The target is a DUF4362 domain-containing protein from Exiguobacterium.

Target sequence: MRKRIYLLFGVGILMLAGCASNDYPSEEAIKNGDIVTTPERANVDQFETFLQRVEANKKDTIRITNYTTEGDAILEDITYDGKQFVYSLDSSRDEYCSQADDREKEVCRNMQKKAENEGYVFTLTDCQEGQDHIVFTARPGELSDR

Starting antibody, VH then VL, each numbered sequentially from its first residue: VH: EVQLEQSGAELMKPGASVKISCKATGYTFKYYNAEWIKQRPGHSLEWIGEINITKGFTYYNEKVKGKVTFTADASSNTAYMQLSSLTSEDSAVYYCARALFVIDYWGQGTTLTVSS VL: DIELTQSPATLSVTPGDSVSLSCRASQSVRNALHWYQQKSHESPRLLIKYTNTLESGIPSRFSGSGSGTDFTLSINSVETEDFGVYFCQQNLSAPQTFGGGTKLDIK

Predicted starting complex, target first:
Amino acid sequence: MRKRIYLLFGVGILMLAGCASNDYPSEEAIKNGDIVTTPERANVDQFETFLQRVEANKKDTIRITNYTTEGDAILEDITYDGKQFVYSLDSSRDEYCSQADDREKEVCRNMQKKAENEGYVFTLTDCQEGQDHIVFTARPGELSDR
Amino acid sequence: EVQLEQSGAELMKPGASVKISCKATGYTFKYYNAEWIKQRPGHSLEWIGEINITKGFTYYNEKVKGKVTFTADASSNTAYMQLSSLTSEDSAVYYCARALFVIDYWGQGTTLTVSS
Amino acid sequence: DIELTQSPATLSVTPGDSVSLSCRASQSVRNALHWYQQKSHESPRLLIKYTNTLESGIPSRFSGSGSGTDFTLSINSVETEDFGVYFCQQNLSAPQTFGGGTKLDIK
């Protein structure tokens, strides 16, 4: 029986309104359902749910949130629209200014899974700006993919 | 075969700066973080911090904030650590290492000696 | 910072003895506790990852156990090649930290 993976809500792109707080502590991110890998891993099973929805050609959105030494959040949003991926990176701990969308979004047409060091590396490829994006690394046993 | 080849030993004067290189071969460099570790003679290992190779994100041990800077060149498979304002407390062996999930391969170490 | 305390500091054994090395964390590191061996004039070598997973190429006489705050590295039937210093390390929470080491001396 496949393990049920926590499913993130979302059709379409979640826009972070202007004045996004620089204070986005990991406890809040975890409660919101973000996947967190640094400094501590949480909600990583949600990545498998996302993969299952992509395989089923169903729309889904995930957020992967990581933290610097200073505690500033780095947010990566990945939306699958049923055909392709929309990737955005928000490292805007610079200012809270009122820009409703201070993140650049990039379309990538594929996601590759590669076995590495007894786990897996997931990379968005065939991206508009020509650069691949490594978005998630799954530790051994974190995915139920036989 | 995985190899991390570090630059050679350095003899430096107090107040100078030094840059240690770590060239990776035998694996997909961009998949791993580059890790830096300090070991003074007869002491334990001290984690200095890490750099994500492709995104350039760094995480420094607070104890070395302002002392070290990490950079990486993904096209040459080389990570760098710069130490500034050297003192005798910086005399140590410095290791680079790789980590995807855990530090699993280490460079040979670079001995730094700071003396007047 | 999560502090790791290793005991004993030094352990002298005869080849063939079985030994256990202790590592205690100041707070839970769950299973994110790893063991390294450092022989004289060498770089550290990963032995055990995530408490009890043996790294490829490491002899099966090495094993790890524990959880949370208390961890043990065990060596069944120590061989002369096993002498050196053993470090535990946690990577659950940044900054990553190492224990002070246990020196294993062969009599």

All structures and outcomes here are computed, so every change in binding is a prediction and not a laboratory measurement.

### Trial 1: VL Arg30 to Tyr

What happens when Arg30, in the first CDR loop of VL, becomes Tyr? In the parent sequence, meaning the best design so far and here the starting antibody, Arg30 only grazes target Glu40. The charges are opposite, but no salt bridge forms.

Computed binding stays level, so the parent sequence is unchanged. Tyr30 finds no lasting contact with the target. Probably little is lost because the arginine was contributing little.

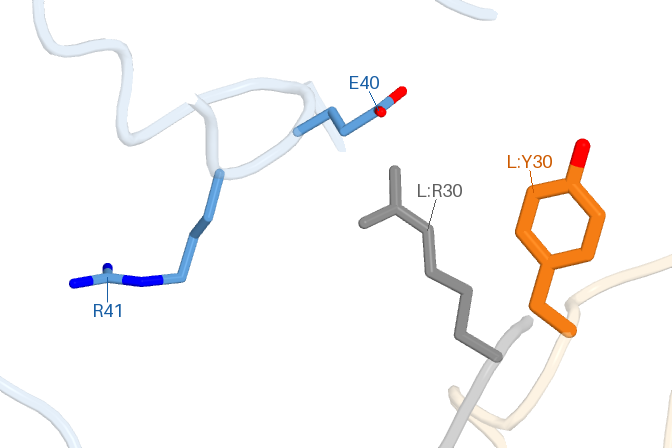
VL Arg30 to Tyr, with the old side chain in gray, the new one in orange, and target Glu40 and Arg41 in blue. Only one of the repeated predictions is pictured each time, with dashes for its possible hydrogen bonds; a bond that most other predictions lack is treated as absent in the text.

### Trial 2: VL Ala94 to Lys

Can a long, charged side chain serve at VL position 94, in the third CDR loop? Ala94 is small and makes only slight contact with target Pro39.

This substitution is predicted to bind much more tightly, and it becomes part of the parent sequence. Lys94 hydrogen-bonds to target Thr38, lies against Thr38 and Pro39, and pairs backbone to backbone with Pro39. Neighboring VL Ser93 also gains contact with target Glu40. The likely reason is reach: lysine offers length and a polar end where alanine has neither.

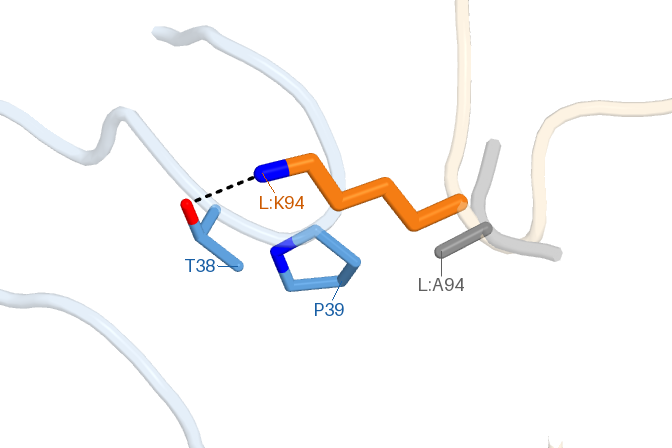
VL Ala94 to Lys, shown with target Thr38 and Pro39.

### Trial 3: VH Tyr31 to Phe

Does the hydroxyl of Tyr31 matter? This residue of the first VH CDR loop rests against target Lys114, Glu116, Val121 and Ile134, and phenylalanine differs from it only by lacking that hydroxyl.

The substitution underperforms in silico, and the parent sequence stands. Yet Phe31 touches the same four residues, while VH Phe101 gains contact with target Asn117 and the backbone of VL Asn91 gains a hydrogen bond to Arg139. Losing a polar group beside charged Lys114 and Glu116 may cost something, but the listed contacts do not show it.

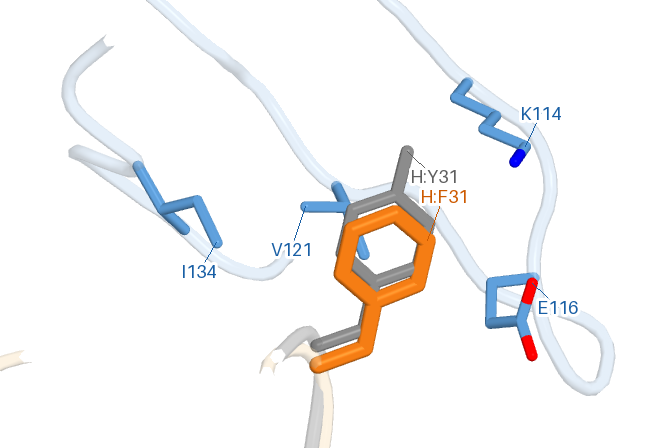
VH Tyr31 to Phe, shown with target Lys114, Glu116, Val121 and Ile134.

### Trial 4: VH Tyr59 to Trp

Would a larger aromatic ring do better at VH position 59? Tyr59, in the second CDR loop, lies against target Thr38, Pro39, Thr68 and Thr69.

Trp59 is predicted to bind more weakly and is not kept. It still covers Thr68 and Thr69 but no longer touches Thr38 or Pro39. Over in VL, Ser93 loses Glu40 and Lys94 loses its backbone pairing with Pro39. Tryptophan's extra bulk probably suits this site poorly.

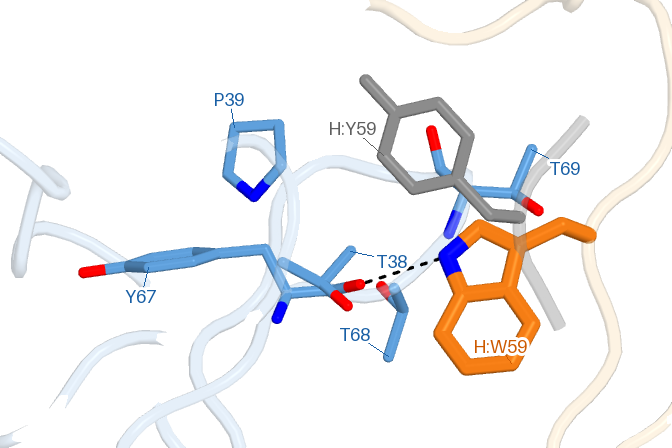
VH Tyr59 to Trp, shown with target Thr38, Pro39, Tyr67, Thr68 and Thr69.

### Trial 5: VH Tyr31 to Arg

What if VH position 31 carries a positive charge instead of an aromatic ring? Tyr31 still sits against target Lys114, Glu116, Val121 and Ile134, two of them charged and two greasy.

Predicted binding hardly moves, and the parent sequence remains as it was. Arg31 forms a salt bridge with Glu116 and keeps Ile134, but it sits near the like charge of Lys114 and gives up Val121. VH Tyr32 loses its hydrogen bond and its packing on Glu116, and VH Leu100 also leaves Glu116. In return, Phe57 reaches Leu89, Tyr59 reaches Tyr67 and Phe101 reaches Glu116. The attraction to Glu116 is probably offset by these losses and by the nearby lysine.

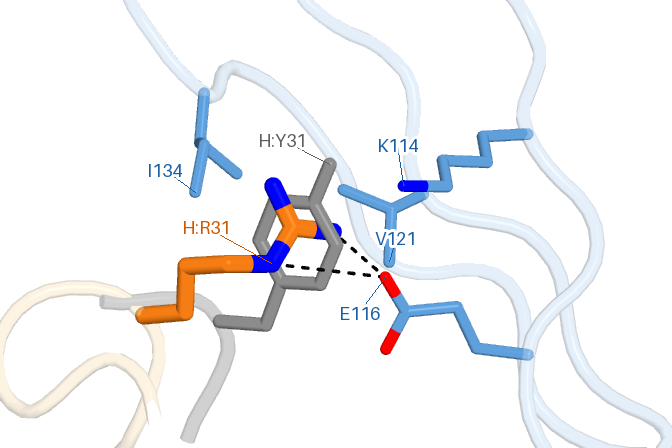
VH Tyr31 to Arg, shown with target Lys114, Glu116, Val121 and Ile134.

### Trial 6: VH Phe57 to Pro

How much does the ring of Phe57 contribute? This residue of the second VH CDR loop packs against target Ile74.

With proline there, computed binding goes down, and the substitution is dropped. Pro57 makes no lasting contact. VH Tyr59 also loses Thr38, Pro39 and Thr68, though VH Leu100 picks up Gly119. Proline is smaller and not aromatic, so it probably cannot replace the greasy surface that phenylalanine offers Ile74.

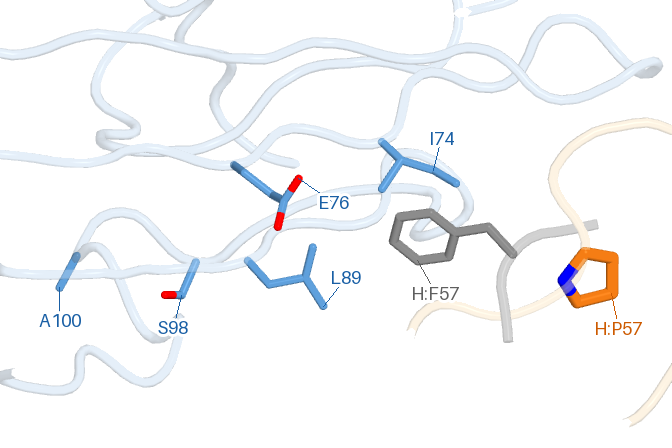
VH Phe57 to Pro, shown with target Ile74, Glu76, Leu89, Ser98 and Ala100.

### Trial 7: VH Tyr59 to Leu

If a bigger ring is one option at VH position 59, what about a greasy side chain with no ring? The tyrosine in the parent sequence touches target Thr38, Pro39, Thr68 and Thr69.

Leu59 is expected to bind less tightly, and Tyr59 stays. Only the contact with Thr69 survives, and VL Lys94 loses both its hydrogen bond to Thr38 and its packing there. Leucine is smaller than tyrosine and has no polar group, so it likely covers this threonine-rich patch less well.

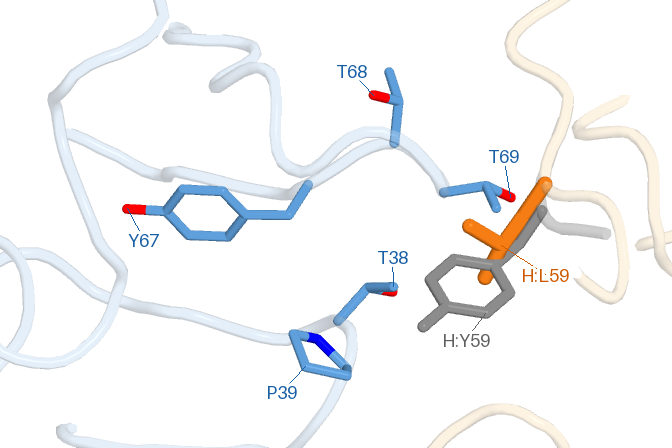
VH Tyr59 to Leu, shown with target Thr38, Pro39, Tyr67, Thr68 and Thr69.

### Trial 8: VL Ala32 to Leu

Is there use for a larger greasy side chain at VL position 32? Ala32, in the first CDR loop, has no lasting contact with the target.

This one outperforms the parent sequence in silico and is carried forward. The contacts do not readily explain why. Leu32 just brushes target Arg139, while VH Tyr59 loses its packing on Thr38 and VL Lys94 its hydrogen bond to the same residue. Leucine's added size could help, but that is a tentative reading.

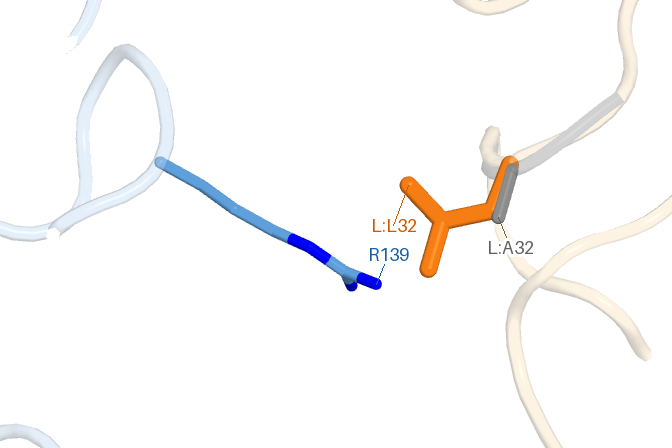
VL Ala32 to Leu, shown with target Arg139.

### Trial 9: VH Tyr31 to Phe

Does removing the Tyr31 hydroxyl look any different now that VL carries Leu32? Tyr31 still meets target Lys114, Glu116, Val121 and Ile134.

This time the prediction is a tie, and the parent sequence keeps its tyrosine. Phe31 again touches the same four residues. Since the same substitution looked worse in the earlier parent sequence, the value of the hydroxyl is uncertain; the shared aromatic ring probably does most of the work.

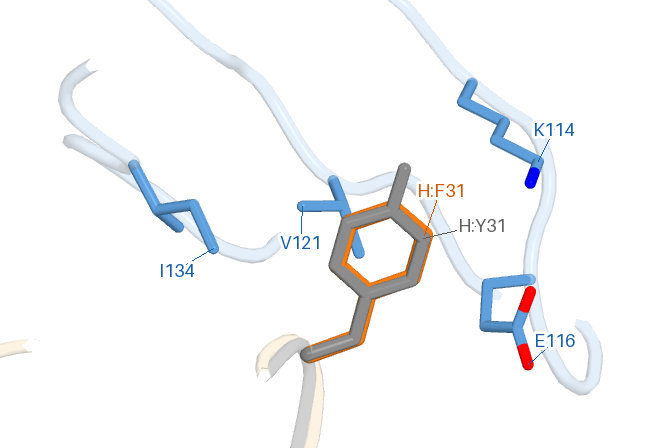
VH Tyr31 to Phe in the newer parent sequence, shown with target Lys114, Glu116, Val121 and Ile134.

### Trial 10: VH Phe101 to Val

Can a small greasy residue stand in for Phe101? In the third VH CDR loop, this phenylalanine packs on target Thr137, Ala138 and Arg139.

Val101 is predicted to bind more weakly, so phenylalanine is retained. Valine keeps only Arg139. VH Tyr59 regains Thr38 and VL Lys94 regains its hydrogen bond there, but the overall prediction still falls. Valine is probably too small to cover the same stretch.

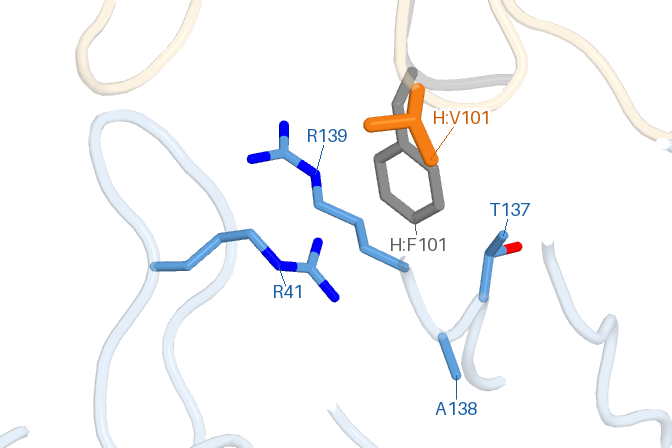
VH Phe101 to Val, shown with target Arg41, Thr137, Ala138 and Arg139.

### Trial 11: VH Thr54 to Ser

What does trimming one methyl group do at VH position 54? Thr54, in the second CDR loop, barely meets target Ile134.

Computed binding goes up, and Ser54 joins the parent sequence. The serine now packs on Ile134, and VL Arg30 forms a salt bridge with target Glu40, while VH Lys55 loses the hydrogen bond from its side chain to the backbone of Ile134. Serine's smaller size may allow a closer fit, though these mixed changes do not settle the matter.

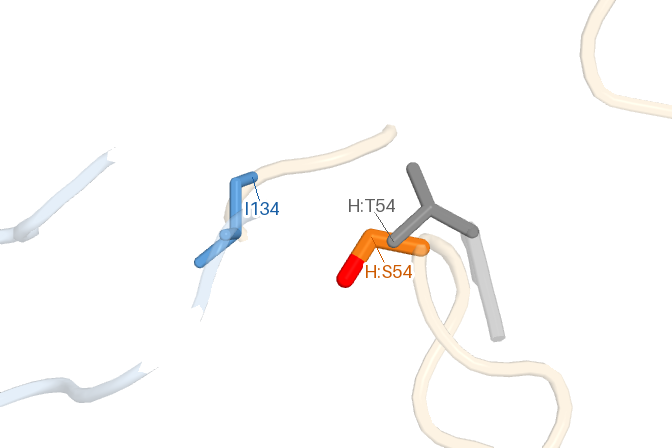
VH Thr54 to Ser, shown with target Ile134.

### Trial 12: VH Asp104 to Ser

Is the negative charge of Asp104 needed? This residue of the third VH CDR loop hydrogen-bonds to target Asn117.

The two versions come out nearly equal, and aspartate stays in the parent sequence. Ser104 has no lasting contact, and VL Arg30 loses its salt bridge with Glu40. VL Glu55 comes near the like charge of target Glu118, while VH Leu100 gains Gly119. The hydrogen bond to Asn117, a neutral partner, is probably worth little.

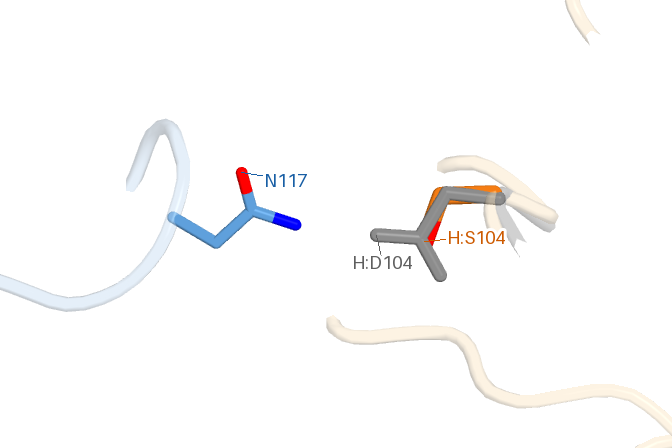
VH Asp104 to Ser, shown with target Asn117.

### Trial 13: VL Ser93 to Lys

Would a positive charge beside target Glu40 help? Ser93, in the third VL CDR loop, already packs on that glutamate.

The predicted change is negligible, and serine stays. Lys93 still packs on Glu40, but no salt bridge between them appears. Meanwhile VL Arg30 loses its own salt bridge with Glu40 and lies near the like charge of Arg139. Crowding another positive charge into this area probably cancels any benefit.

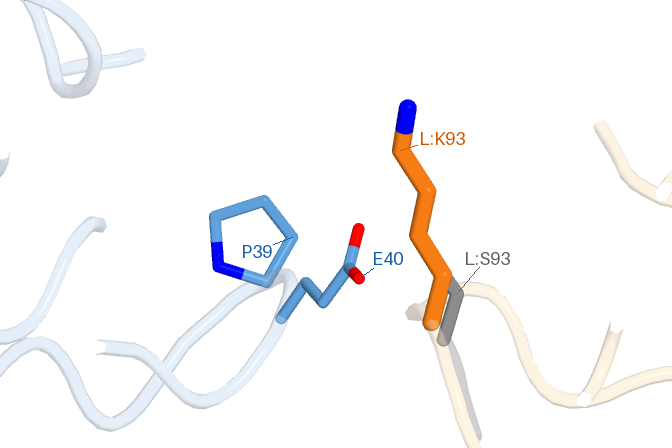
VL Ser93 to Lys, shown with target Pro39 and Glu40.

### Trial 14: VH Tyr59 to Thr

What remains if VH position 59 is cut down to a small polar side chain? In the current parent sequence, Tyr59 spans target Thr38, Pro39, Tyr67, Thr68 and Thr69.

Thr59 is predicted to bind far more weakly, and it is rejected. It only skims Thr38 and Thr69. Other contacts vanish too: VH Phe57 with Glu76, VL Arg30 with Glu40 and VL Leu92 with Glu40. Threonine has a hydroxyl but no ring, so the lost aromatic surface is the likeliest cause.

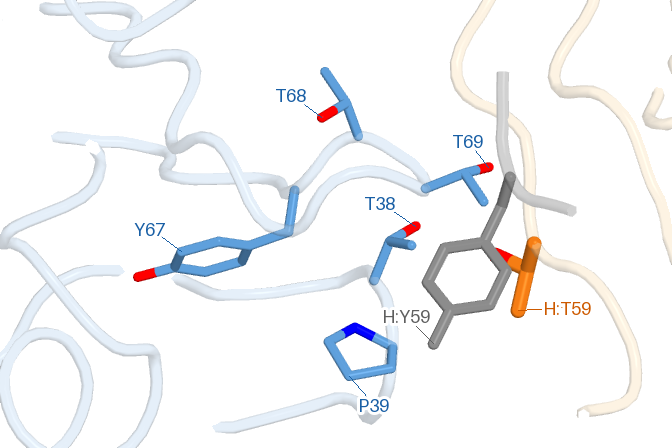
VH Tyr59 to Thr, shown with target Thr38, Pro39, Tyr67, Thr68 and Thr69.

### Trial 15: VL Asn91 to Asp

Can a negative charge be used at VL position 91? Asn91, in the third CDR loop, makes a hydrogen bond to target Arg139 through its backbone.

Asp91 is predicted to bind more tightly and enters the parent sequence. The backbone hydrogen bond persists, and the new side chain adds a salt bridge with Arg139. Opposite charges offer a simple likely reason, since asparagine is close in size but neutral.

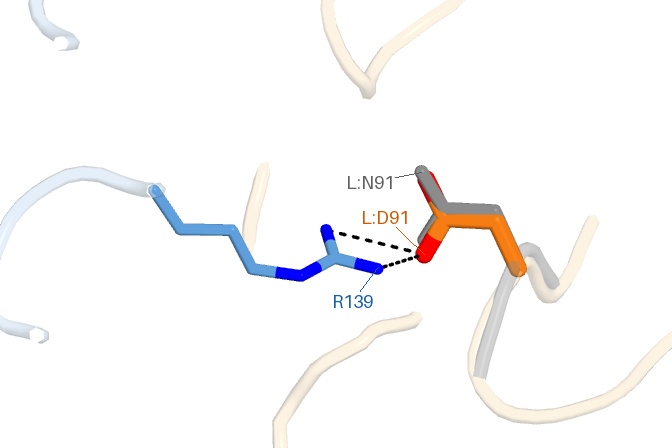
VL Asn91 to Asp, shown with target Arg139.

### Trial 16: VL Arg30 to Lys

Does it matter which positive residue occupies VL position 30? In this parent sequence, Arg30 has no lasting contact with the target.

Predicted binding is essentially unchanged, and arginine stays. Lys30 makes no lasting contact either, which fits a side chain that keeps its charge but finds no stable partner.

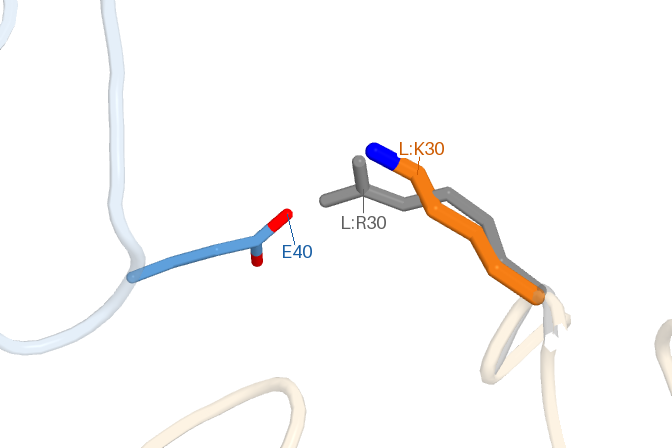
VL Arg30 to Lys, shown with target Glu40.

### Trial 17: VL Ser93 to Ala

Is the hydroxyl of Ser93 useful? The serine packs on target Glu40.

Removing it leaves the computed result about where it was, so Ser93 is kept. Ala93 lightly touches Pro39 and Glu40. The hydroxyl probably adds little here.

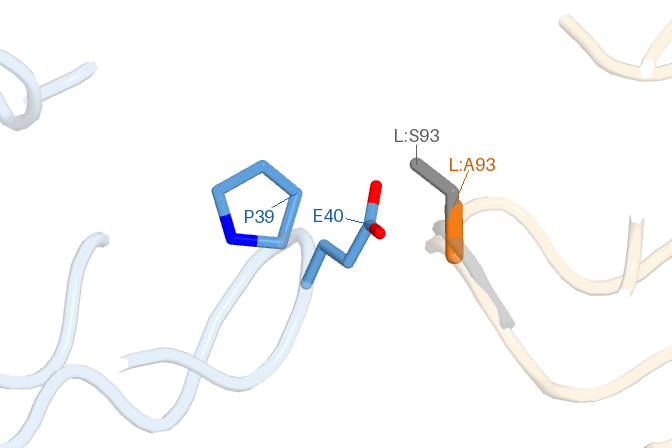
VL Ser93 to Ala, shown with target Pro39 and Glu40.

### The final design

Which design is best overall? It is the parent sequence left by trial 15, carrying VL Ala94 to Lys, VL Ala32 to Leu, VH Thr54 to Ser and VL Asn91 to Asp. It is predicted to bind much more tightly than the starting antibody.

Final antibody, VH then VL: VH: EVQLEQSGAELMKPGASVKISCKATGYTFKYYNAEWIKQRPGHSLEWIGEINISKGFTYYNEKVKGKVTFTADASSNTAYMQLSSLTSEDSAVYYCARALFVIDYWGQGTTLTVSS VL: DIELTQSPATLSVTPGDSVSLSCRASQSVRNLLHWYQQKSHESPRLLIKYTNTLESGIPSRFSGSGSGTDFTLSINSVETEDFGVYFCQQDLSKPQTFGGGTKLDIK

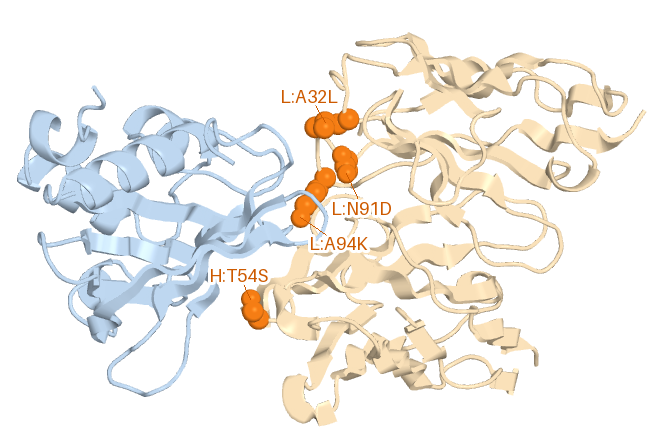
The whole final complex, with the target in pale blue, the binder in pale orange, and the side chains that differ from the start as orange spheres.

### What this target wants from a binder

Which positions carry the interface? The predictions favor aromatic side chains at three VH positions. Tyr59 covers target Thr38, Pro39 and Tyr67 to Thr69, and Trp, Leu and Thr all look worse there, Thr by far. Phe57 serves the greasy patch around Ile74, where proline fails to make contact. Phe101 spans Thr137 to Arg139, which valine covers only in part.

Where does charge or polarity help? At VL position 94, a long lysine suits Thr38 and Pro39, the largest predicted gain of any substitution. At VL position 91, an acidic side chain suits Arg139. Leu32 in VL and Ser54 in VH are also favored, though their contacts explain less.

Where is there freedom? VH position 31 accepts Tyr or Arg about equally, with mixed results for Phe. VH position 104 and VL positions 30 and 93 tolerate the changes tried. The final model also shows VH Lys55 bridging to Glu76 and VL Lys49 to Glu118, but neither was varied, so their worth is untested.

What should be avoided? Chiefly, shrinking the aromatic residues at VH 57, 59 and 101, or enlarging the one at 59. Nor should a charge be expected to help just because an opposite one is near: lysine at VL position 93 gains nothing from Glu40.